# Editing a nanobody against ferrous iron transport protein A

The target is bacterial ferrous iron transport protein A: MAPIPLSEAPLHRPVIVAGYAGEDFAIERFRELGFTLGTVLVVRRRAPLGGSFEVECRGLRIGVRAEEAATIYVLIPNGNGSH

The starting binder is a 126-residue nanobody: QVQLVESGGGLVQAGDSLRLSCAASGRTSSLYRMAWFRQAPGKEREFVAAIYWKSGRTYYADSVRGRFTISKDNAKNTVNLRMNSLKSEDTAIYYCAADPVRYAYGLENPDFYQYWGQGTQVTVSS

Co-folded model of the target and the binder:
């Protein structure tokens, strides 16, 4: 199954961090936030104007800008959503 | 935003050598890794070799290790595949593929590559 940007992930569906397309400093920021390869994320909210996302990681809700969310790539697990 | 063009395919005899080239154009500065895949009639597209753009690290499918060599020319944005000791089972369409996303896996999975060439035929007669 092809990876997609986090900014395109469906709400309330678990996704798995697969890769990064951004600059080195942006990648390091993702790692500091805990968005490391293999980590499960869930997008809980998109701001009404689309500028930011609320992403759940290990039970914590973390704000992510839309341009950041477009540079991290995730996989949607086949056939077994947690919702 | 990246175009890939393969060249160098042809008809050769078993035991011969052949060199394929893949020229990349467009927004090539963002590329992370490039690979060769091949597809024989009636078979799935199969990984052959890959090279990471920054580190130059290379990987090979077991079926070609020791016979094929992948290399890059950063100045020309070209990736080459030198194929030695060709066998009839190497007959296939060879595809160049490239991707800008820094994945930790999926190296051998075609779904992890965004850009593809049109392919070049290699036929090895016995």
């Amino acid at each position: 199954m092809a990876p997609i940007p986090l900014s395109e992930a469906p709400l309330h569906r678990p996704v798995i961090v697969a890769g990064y397309a951004g600059e080195d400093f942006a990648i390091e920021r993702f790692r500091e936030l805990g968005f490391t390869l293999g980590t499960v994320l869930v997008v809980r909210r998109r701001a009404p104007l689309g500028g930011s996302f609320e992403v759940e990681c290990r039970g914590l809700r973390i704000g992510v800008r839309a341009e950041e969310a477009a540079t991290i790539y995730v996989l949607i697990p086949n056939g077994n959503g947690s919702h | 935003q990246v175009q890939l063009v393969e060249s160098g395919g042809g008809l050769v005899q078993a035991g011969d050598s052949l060199r394929l080239s893949c020229a990349a154009s467009g927004r090539t500065s963002s590329l992370y890794r490039m690979a060769w895949f091949r597809q024989a009639p009636g078979k799935e597209r199969e990984f052959v070799a890959a090279i990471y753009w920054k580190s130059g690290r290379t990987y090979y499918a077991d079926s070609v290790r020791g016979r094929f060599t992948i290399s890059k020319d950063n100045a020309k944005n070209t990736v080459n595949l030198r194929m030695n000791s060709l066998k009839s089972e190497d007959t296939a369409i060879y595809y160049c593929a490239a991707d800008p996303v820094r994945y930790a896996y999926g190296l051998e999975n075609p779904d992890f590559y965004q850009y593809w060439g049109q392919g070049t035929q290699v036929t090895v007669s016995s």

The site takes in the target's strand residues Ala18, Gly19, Tyr20, Tyr73 and Leu75, helix residues Asp24 and Ile27, and loop residues including Met1, Ala2, Pro3, Gly22 and Leu37. The nanobody meets it with its CDR3 loop, where all the changes below fall. Numbering runs sequentially along each chain, without an antibody scheme.

All structures and binding effects here are computed, and none has been measured in a laboratory.

## R102V and Y103L

The first mutant comes out behind the starting design in the prediction. The binder's Arg102 forms a salt bridge with the target's Asp24, rests against Ile27 and shares a backbone hydrogen bond with Tyr20. Its neighbor Tyr103 covers the target's Pro3, Ala18 and Gly19. Valine and leucine give up the charge and the flat ring, and the model cannot place the mutant reliably.

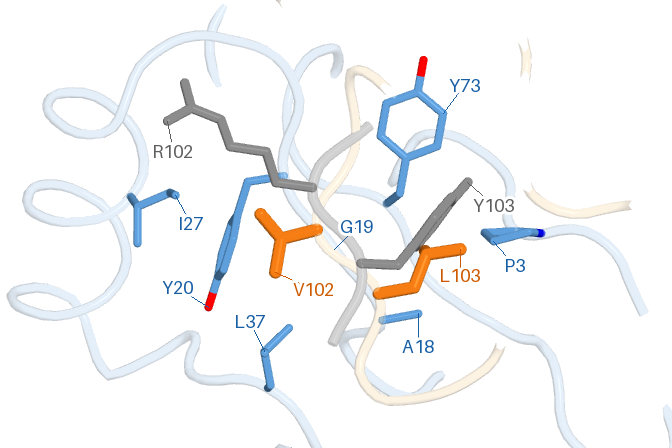
R102V and Y103L near the target's Pro3, Tyr20 and Ile27, with old side chains in gray, new ones in orange and target residues in blue. The close-ups each come from a single predicted structure, whose polar contacts are dashed; a bond that most other predictions lack is treated as absent in the text.

## A104Y and D111V

The predicted effect is negative. The binder's Ala104 touches the target's Leu37, while its Asp111 lies against Met1 and Ala2 and hydrogen-bonds to the Met1 backbone. Tyrosine needs far more room than alanine, and valine cannot keep that bond. With no dependable pose, either could be responsible.

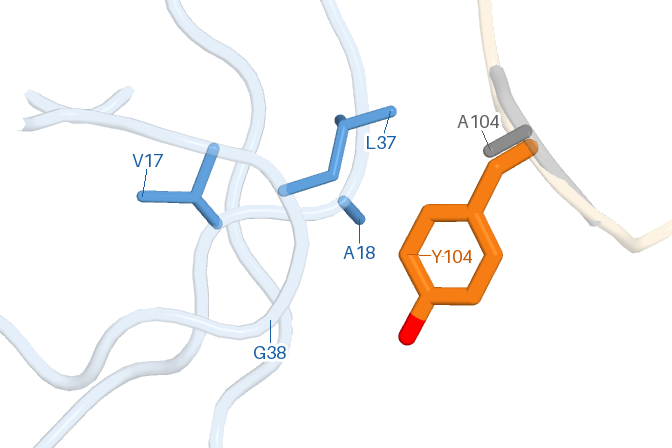
A104Y beside the target's Ala18 and Leu37.

## R102I and F112L

This pair is expected to make a weaker binder. Isoleucine cannot replace the salt bridge from the binder's Arg102, and leucine offers less surface than Phe112, whose ring sits against the target's Pro3 and Leu75. Both losses may matter, though the mutant's placement is uncertain.

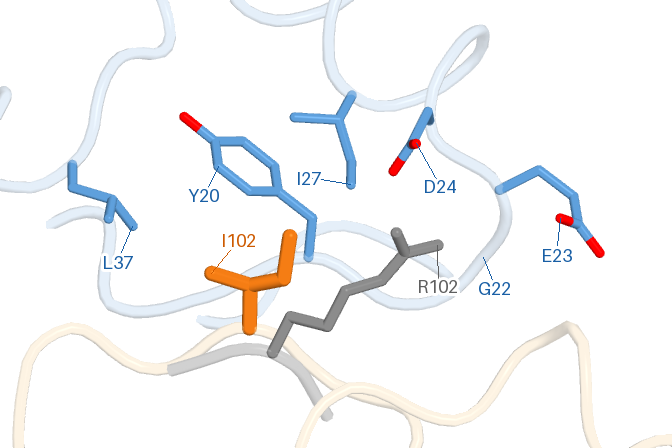
R102I near the target's Tyr20, Asp24 and Ile27.

## Q114N

Q114N scores below the starting design in the prediction. The binder's Gln114 only grazes the target's Tyr73, and asparagine is the same amide, one carbon shorter. So faint a contact does not explain why the model no longer settles on a pose.

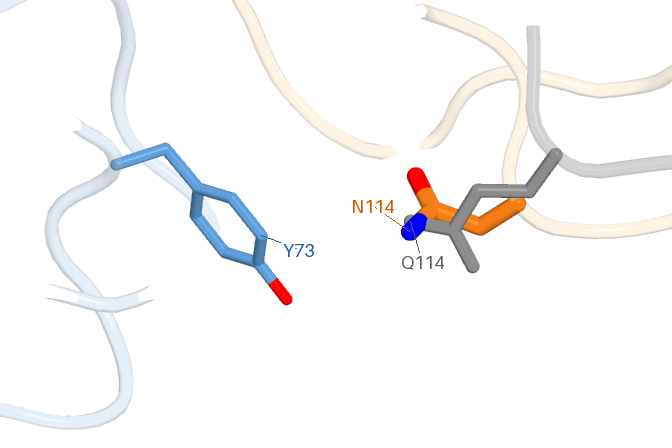
Q114N beside the target's Tyr73.

## R102K and Y103F

The predicted effect is about neutral. The binder's Lys102 keeps the salt bridge to the target's Asp24 and the backbone bond to Tyr20, but loses touch with Ile27. Phe103 still covers the target's Pro3, Ala18 and Gly19, and also reaches Tyr73. Elsewhere, the binder's Asp111 loses its hydrogen bond.

Keeping a positive charge and an aromatic ring appears to preserve the essentials. With no gain, the starting sequence remains the best design so far.

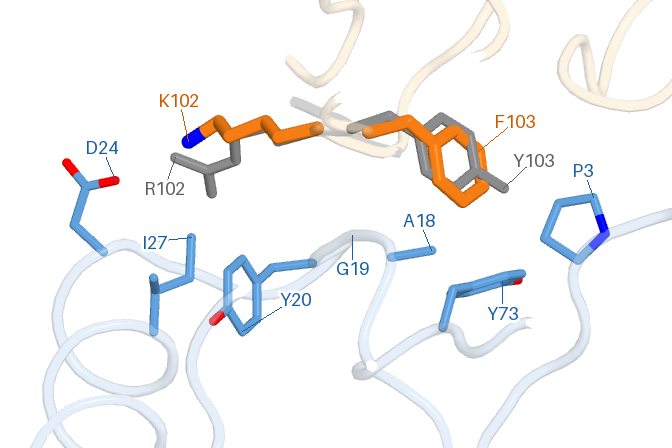
R102K and Y103F among the target's Pro3, Tyr20, Asp24, Ile27 and Tyr73.

## Y105W and Q114M

The modelled interaction gets stronger, and both changes carry forward. The binder's Tyr105 touched the target's Leu75, whereas tryptophan leans on Ala18. Met114 turns a glancing contact with the target's Tyr73 into real packing, as suits a flexible, nonpolar side chain beside an aromatic ring. Neither change can be credited alone.

The binder's Asp111 again loses its hydrogen bond. In this design, Arg102 also bonds to the backbone of the target's Gly22, and Tyr103 reaches the target's Tyr73.

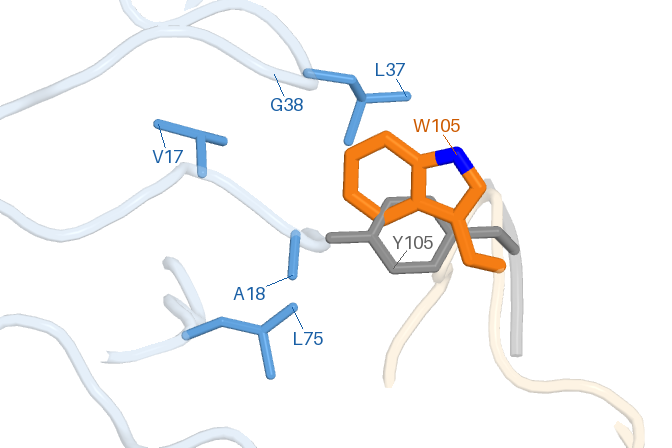
Y105W near the target's Ala18, Leu37 and Leu75.

## R102W and W105T

This mutant falls far behind the new best design in the prediction. Tryptophan at the binder's position 102 is large but has no charge to offer the target's Asp24, and threonine is much smaller than the ring that met Ala18. No reliable pose emerges to separate the two effects.

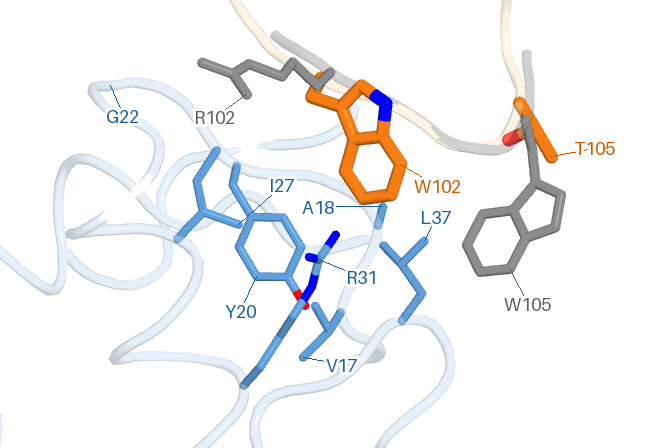
R102W and W105T near the target's Ala18, Tyr20, Gly22 and Ile27.

## Y103H and A104L

The predicted effect is strongly negative. Histidine puts a smaller, more polar ring where the binder's Tyr103 covered a largely nonpolar patch, and leucine adds bulk where Ala104 met the target's Leu37. Poorer coverage or crowding could be the cause, but the complex is too uncertain to tell.

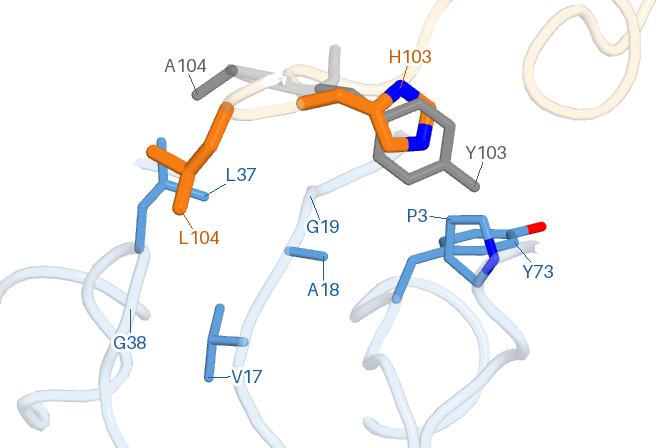
Y103H and A104L near the target's Pro3, Ala18, Gly19 and Leu37.

## R102S and Y103F

A much weaker binder is expected, and the model finds no convincing placement. Phenylalanine at the binder's position 103 was tolerated alongside lysine, so suspicion falls on serine, which is short and cannot form a salt bridge with the target's Asp24.

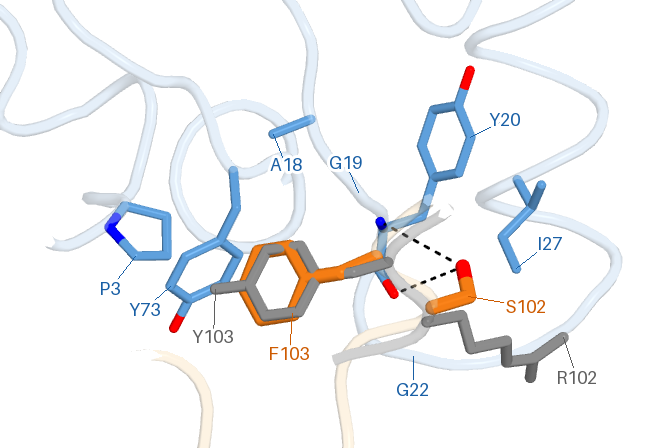
R102S and Y103F near the target's Gly19, Tyr20, Ile27 and Tyr73.

## R102T

The modelled interaction gets much weaker, and this time the binder's position 102 is the only one changed. Threonine could in principle keep the backbone bond to the target's Tyr20, yet no trustworthy pose remains. Arginine's charge and reach, which connect it to the target's Asp24, Gly22 and Ile27, are probably what is missing.

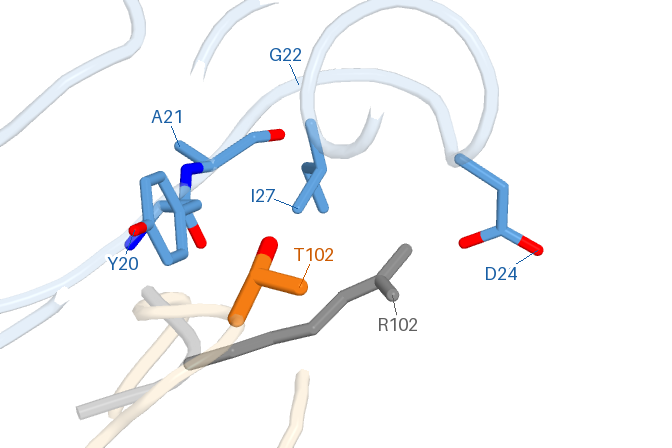
R102T laid onto the earlier design's pose, near the target's Tyr20, Gly22, Asp24 and Ile27.

## Y103A

Y103A scores far below the best design so far in the prediction. The binder's tyrosine spans the target's Pro3, Ala18, Gly19 and Tyr73. Small residues such as alanine and glycine leave room for a ring to lie close to the strand, and a lone methyl group probably cannot fill that space. The mutant has no clear pose.

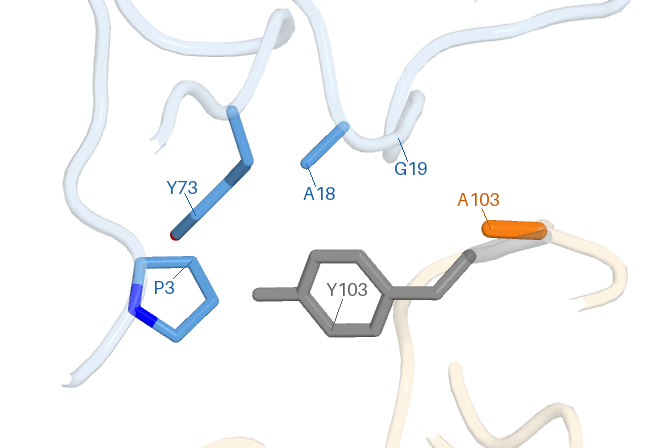
Y103A laid onto the earlier design's pose, near the target's Pro3, Ala18, Gly19 and Tyr73.

## R102L and M114L

These changes come out far behind in the prediction, with no settled placement. Leucine at the binder's position 102 might suit the target's Ile27, but it leaves Asp24 without its partner. That likely loss obscures whether leucine could stand in for Met114 against the target's Tyr73.

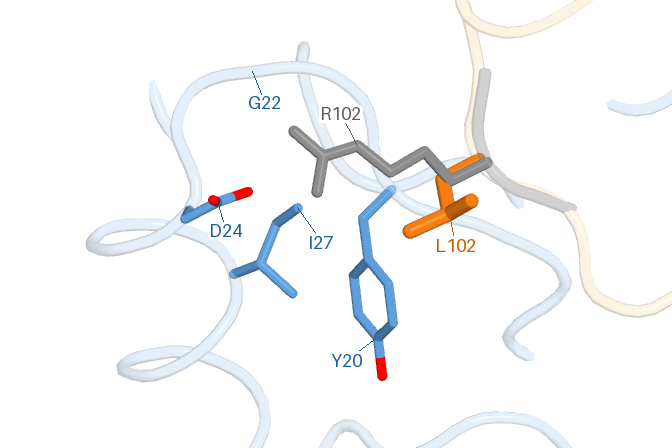
R102L near the target's Tyr20, Asp24 and Ile27.

## R102T and F112V

The modelled interaction weakens sharply, and the pose is again unresolved. Valine replaces the binder's ring against the target's Pro3 and Leu75 with a much smaller group. Since R102T alone already brings a large predicted loss, this mutant says little about position 112.

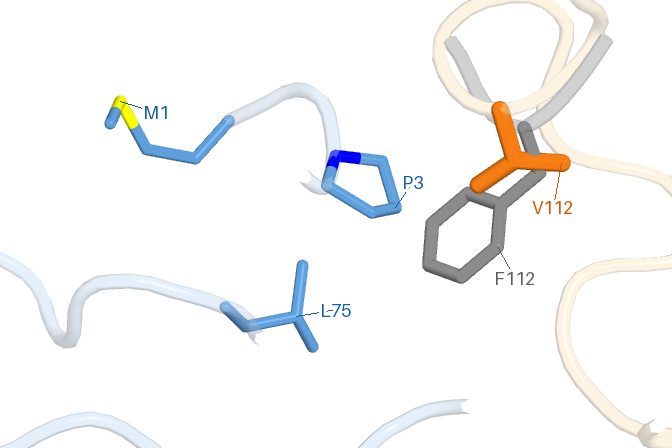
F112V laid onto the earlier design's pose, near the target's Met1, Pro3 and Leu75.

## W105N

The predicted effect is positive, so W105N joins Y105W's partner Q114M in the best design so far. The binder's Trp105 rested on the target's Ala18, while asparagine makes no lasting contact with the target at all. The contacts do not explain the gain. A small polar residue may simply suit the loop better, and a ring here appears dispensable.

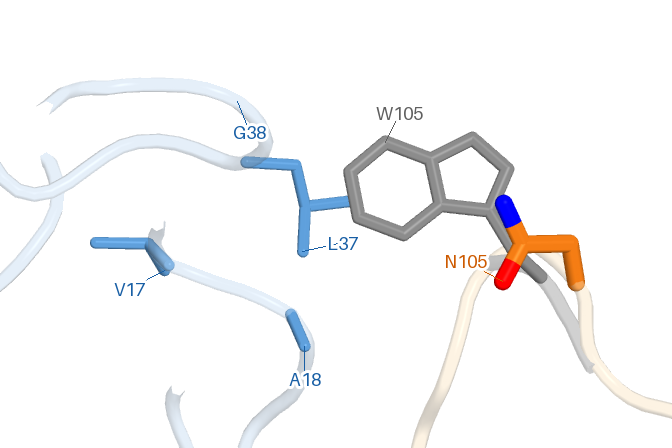
W105N near the target's Ala18 and Leu37.

## R102W and Y103I

This mutant is expected to be a far weaker binder, and it cannot be placed with confidence. It gives up both the charge that pairs with the target's Asp24 and the ring over Ala18 and Gly19. Hydrophobic bulk seems a poor substitute for the binder's Arg102 and Tyr103.

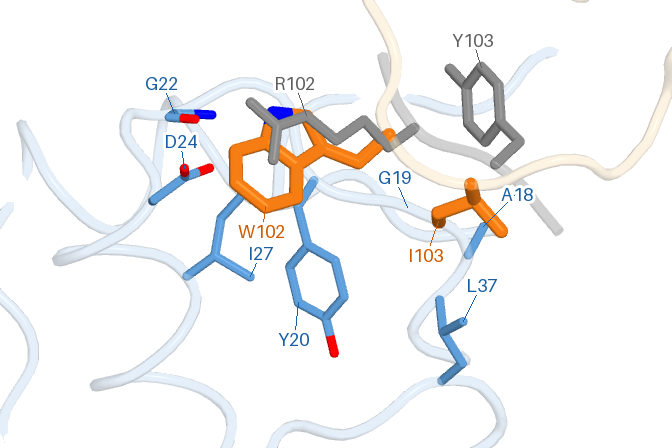
R102W and Y103I near the target's Ala18, Gly19, Asp24 and Ile27.

## D99T and D111L

The pair comes out ahead in the prediction, and both changes are kept. The binder's position 99 has no persistent target contact as aspartate or threonine. Asp111 was by now touching only the target's Ala2, while leucine lies against both Met1 and Ala2. The binder's Tyr103 loses its contact with the target's Tyr73.

Leucine plausibly suits those nonpolar neighbors, but D99T could also help by altering the loop's shape or charge. The earlier mutant containing D111V did not gain, though it also carried A104Y.

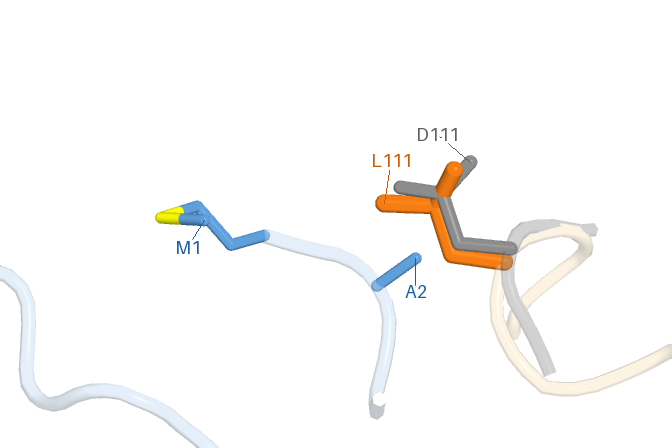
D111L beside the target's Met1 and Ala2.

## The final design

The best design overall carries D99T, Y105N, D111L and Q114M: QVQLVESGGGLVQAGDSLRLSCAASGRTSSLYRMAWFRQAPGKEREFVAAIYWKSGRTYYADSVRGRFTISKDNAKNTVNLRMNSLKSEDTAIYYCAATPVRYANGLENPLFYMYWGQGTQVTVSS

It is predicted to be a much stronger binder than the starting nanobody, with moderate confidence in the modelled interface.

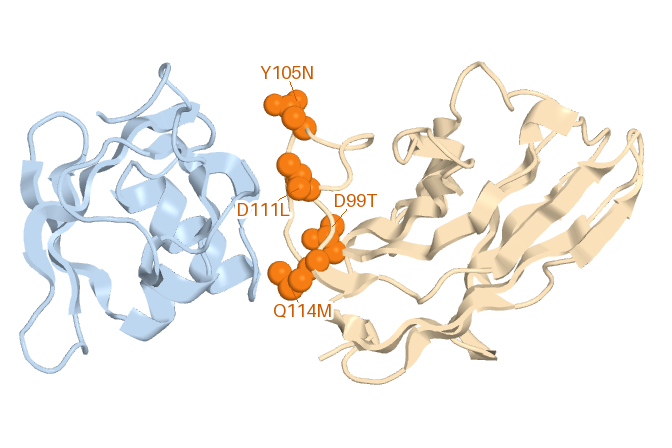
The final complex, with the target in pale blue, the binder in pale orange and side chains that differ from the start as orange spheres.

## What this target wants

The predictions favor a long, positively charged side chain at the binder's position 102, facing the target's Asp24, and an aromatic ring at 103, over Pro3, Ala18 and Gly19. Arginine and tyrosine fill these roles, and lysine with phenylalanine does about as well.

Around that core, the favored design makes nonpolar contacts: Val101 with the target's Gly19, Tyr20 and Tyr73, Leu111 with Met1 and Ala2, Phe112 with Pro3 and Leu75, and Met114 with Tyr73. Position 101 was never varied, and leucine at 111 and methionine at 114 were each introduced with another change. Position 105 is better as asparagine than tryptophan and need not touch the target.

The predictions argue most clearly against an uncharged residue at the binder's position 102 or stripping the ring from 103, and they also disfavor asparagine at 114. Enlarging Ala104 or shrinking Phe112 looks risky too, although those changes were only tested in pairs.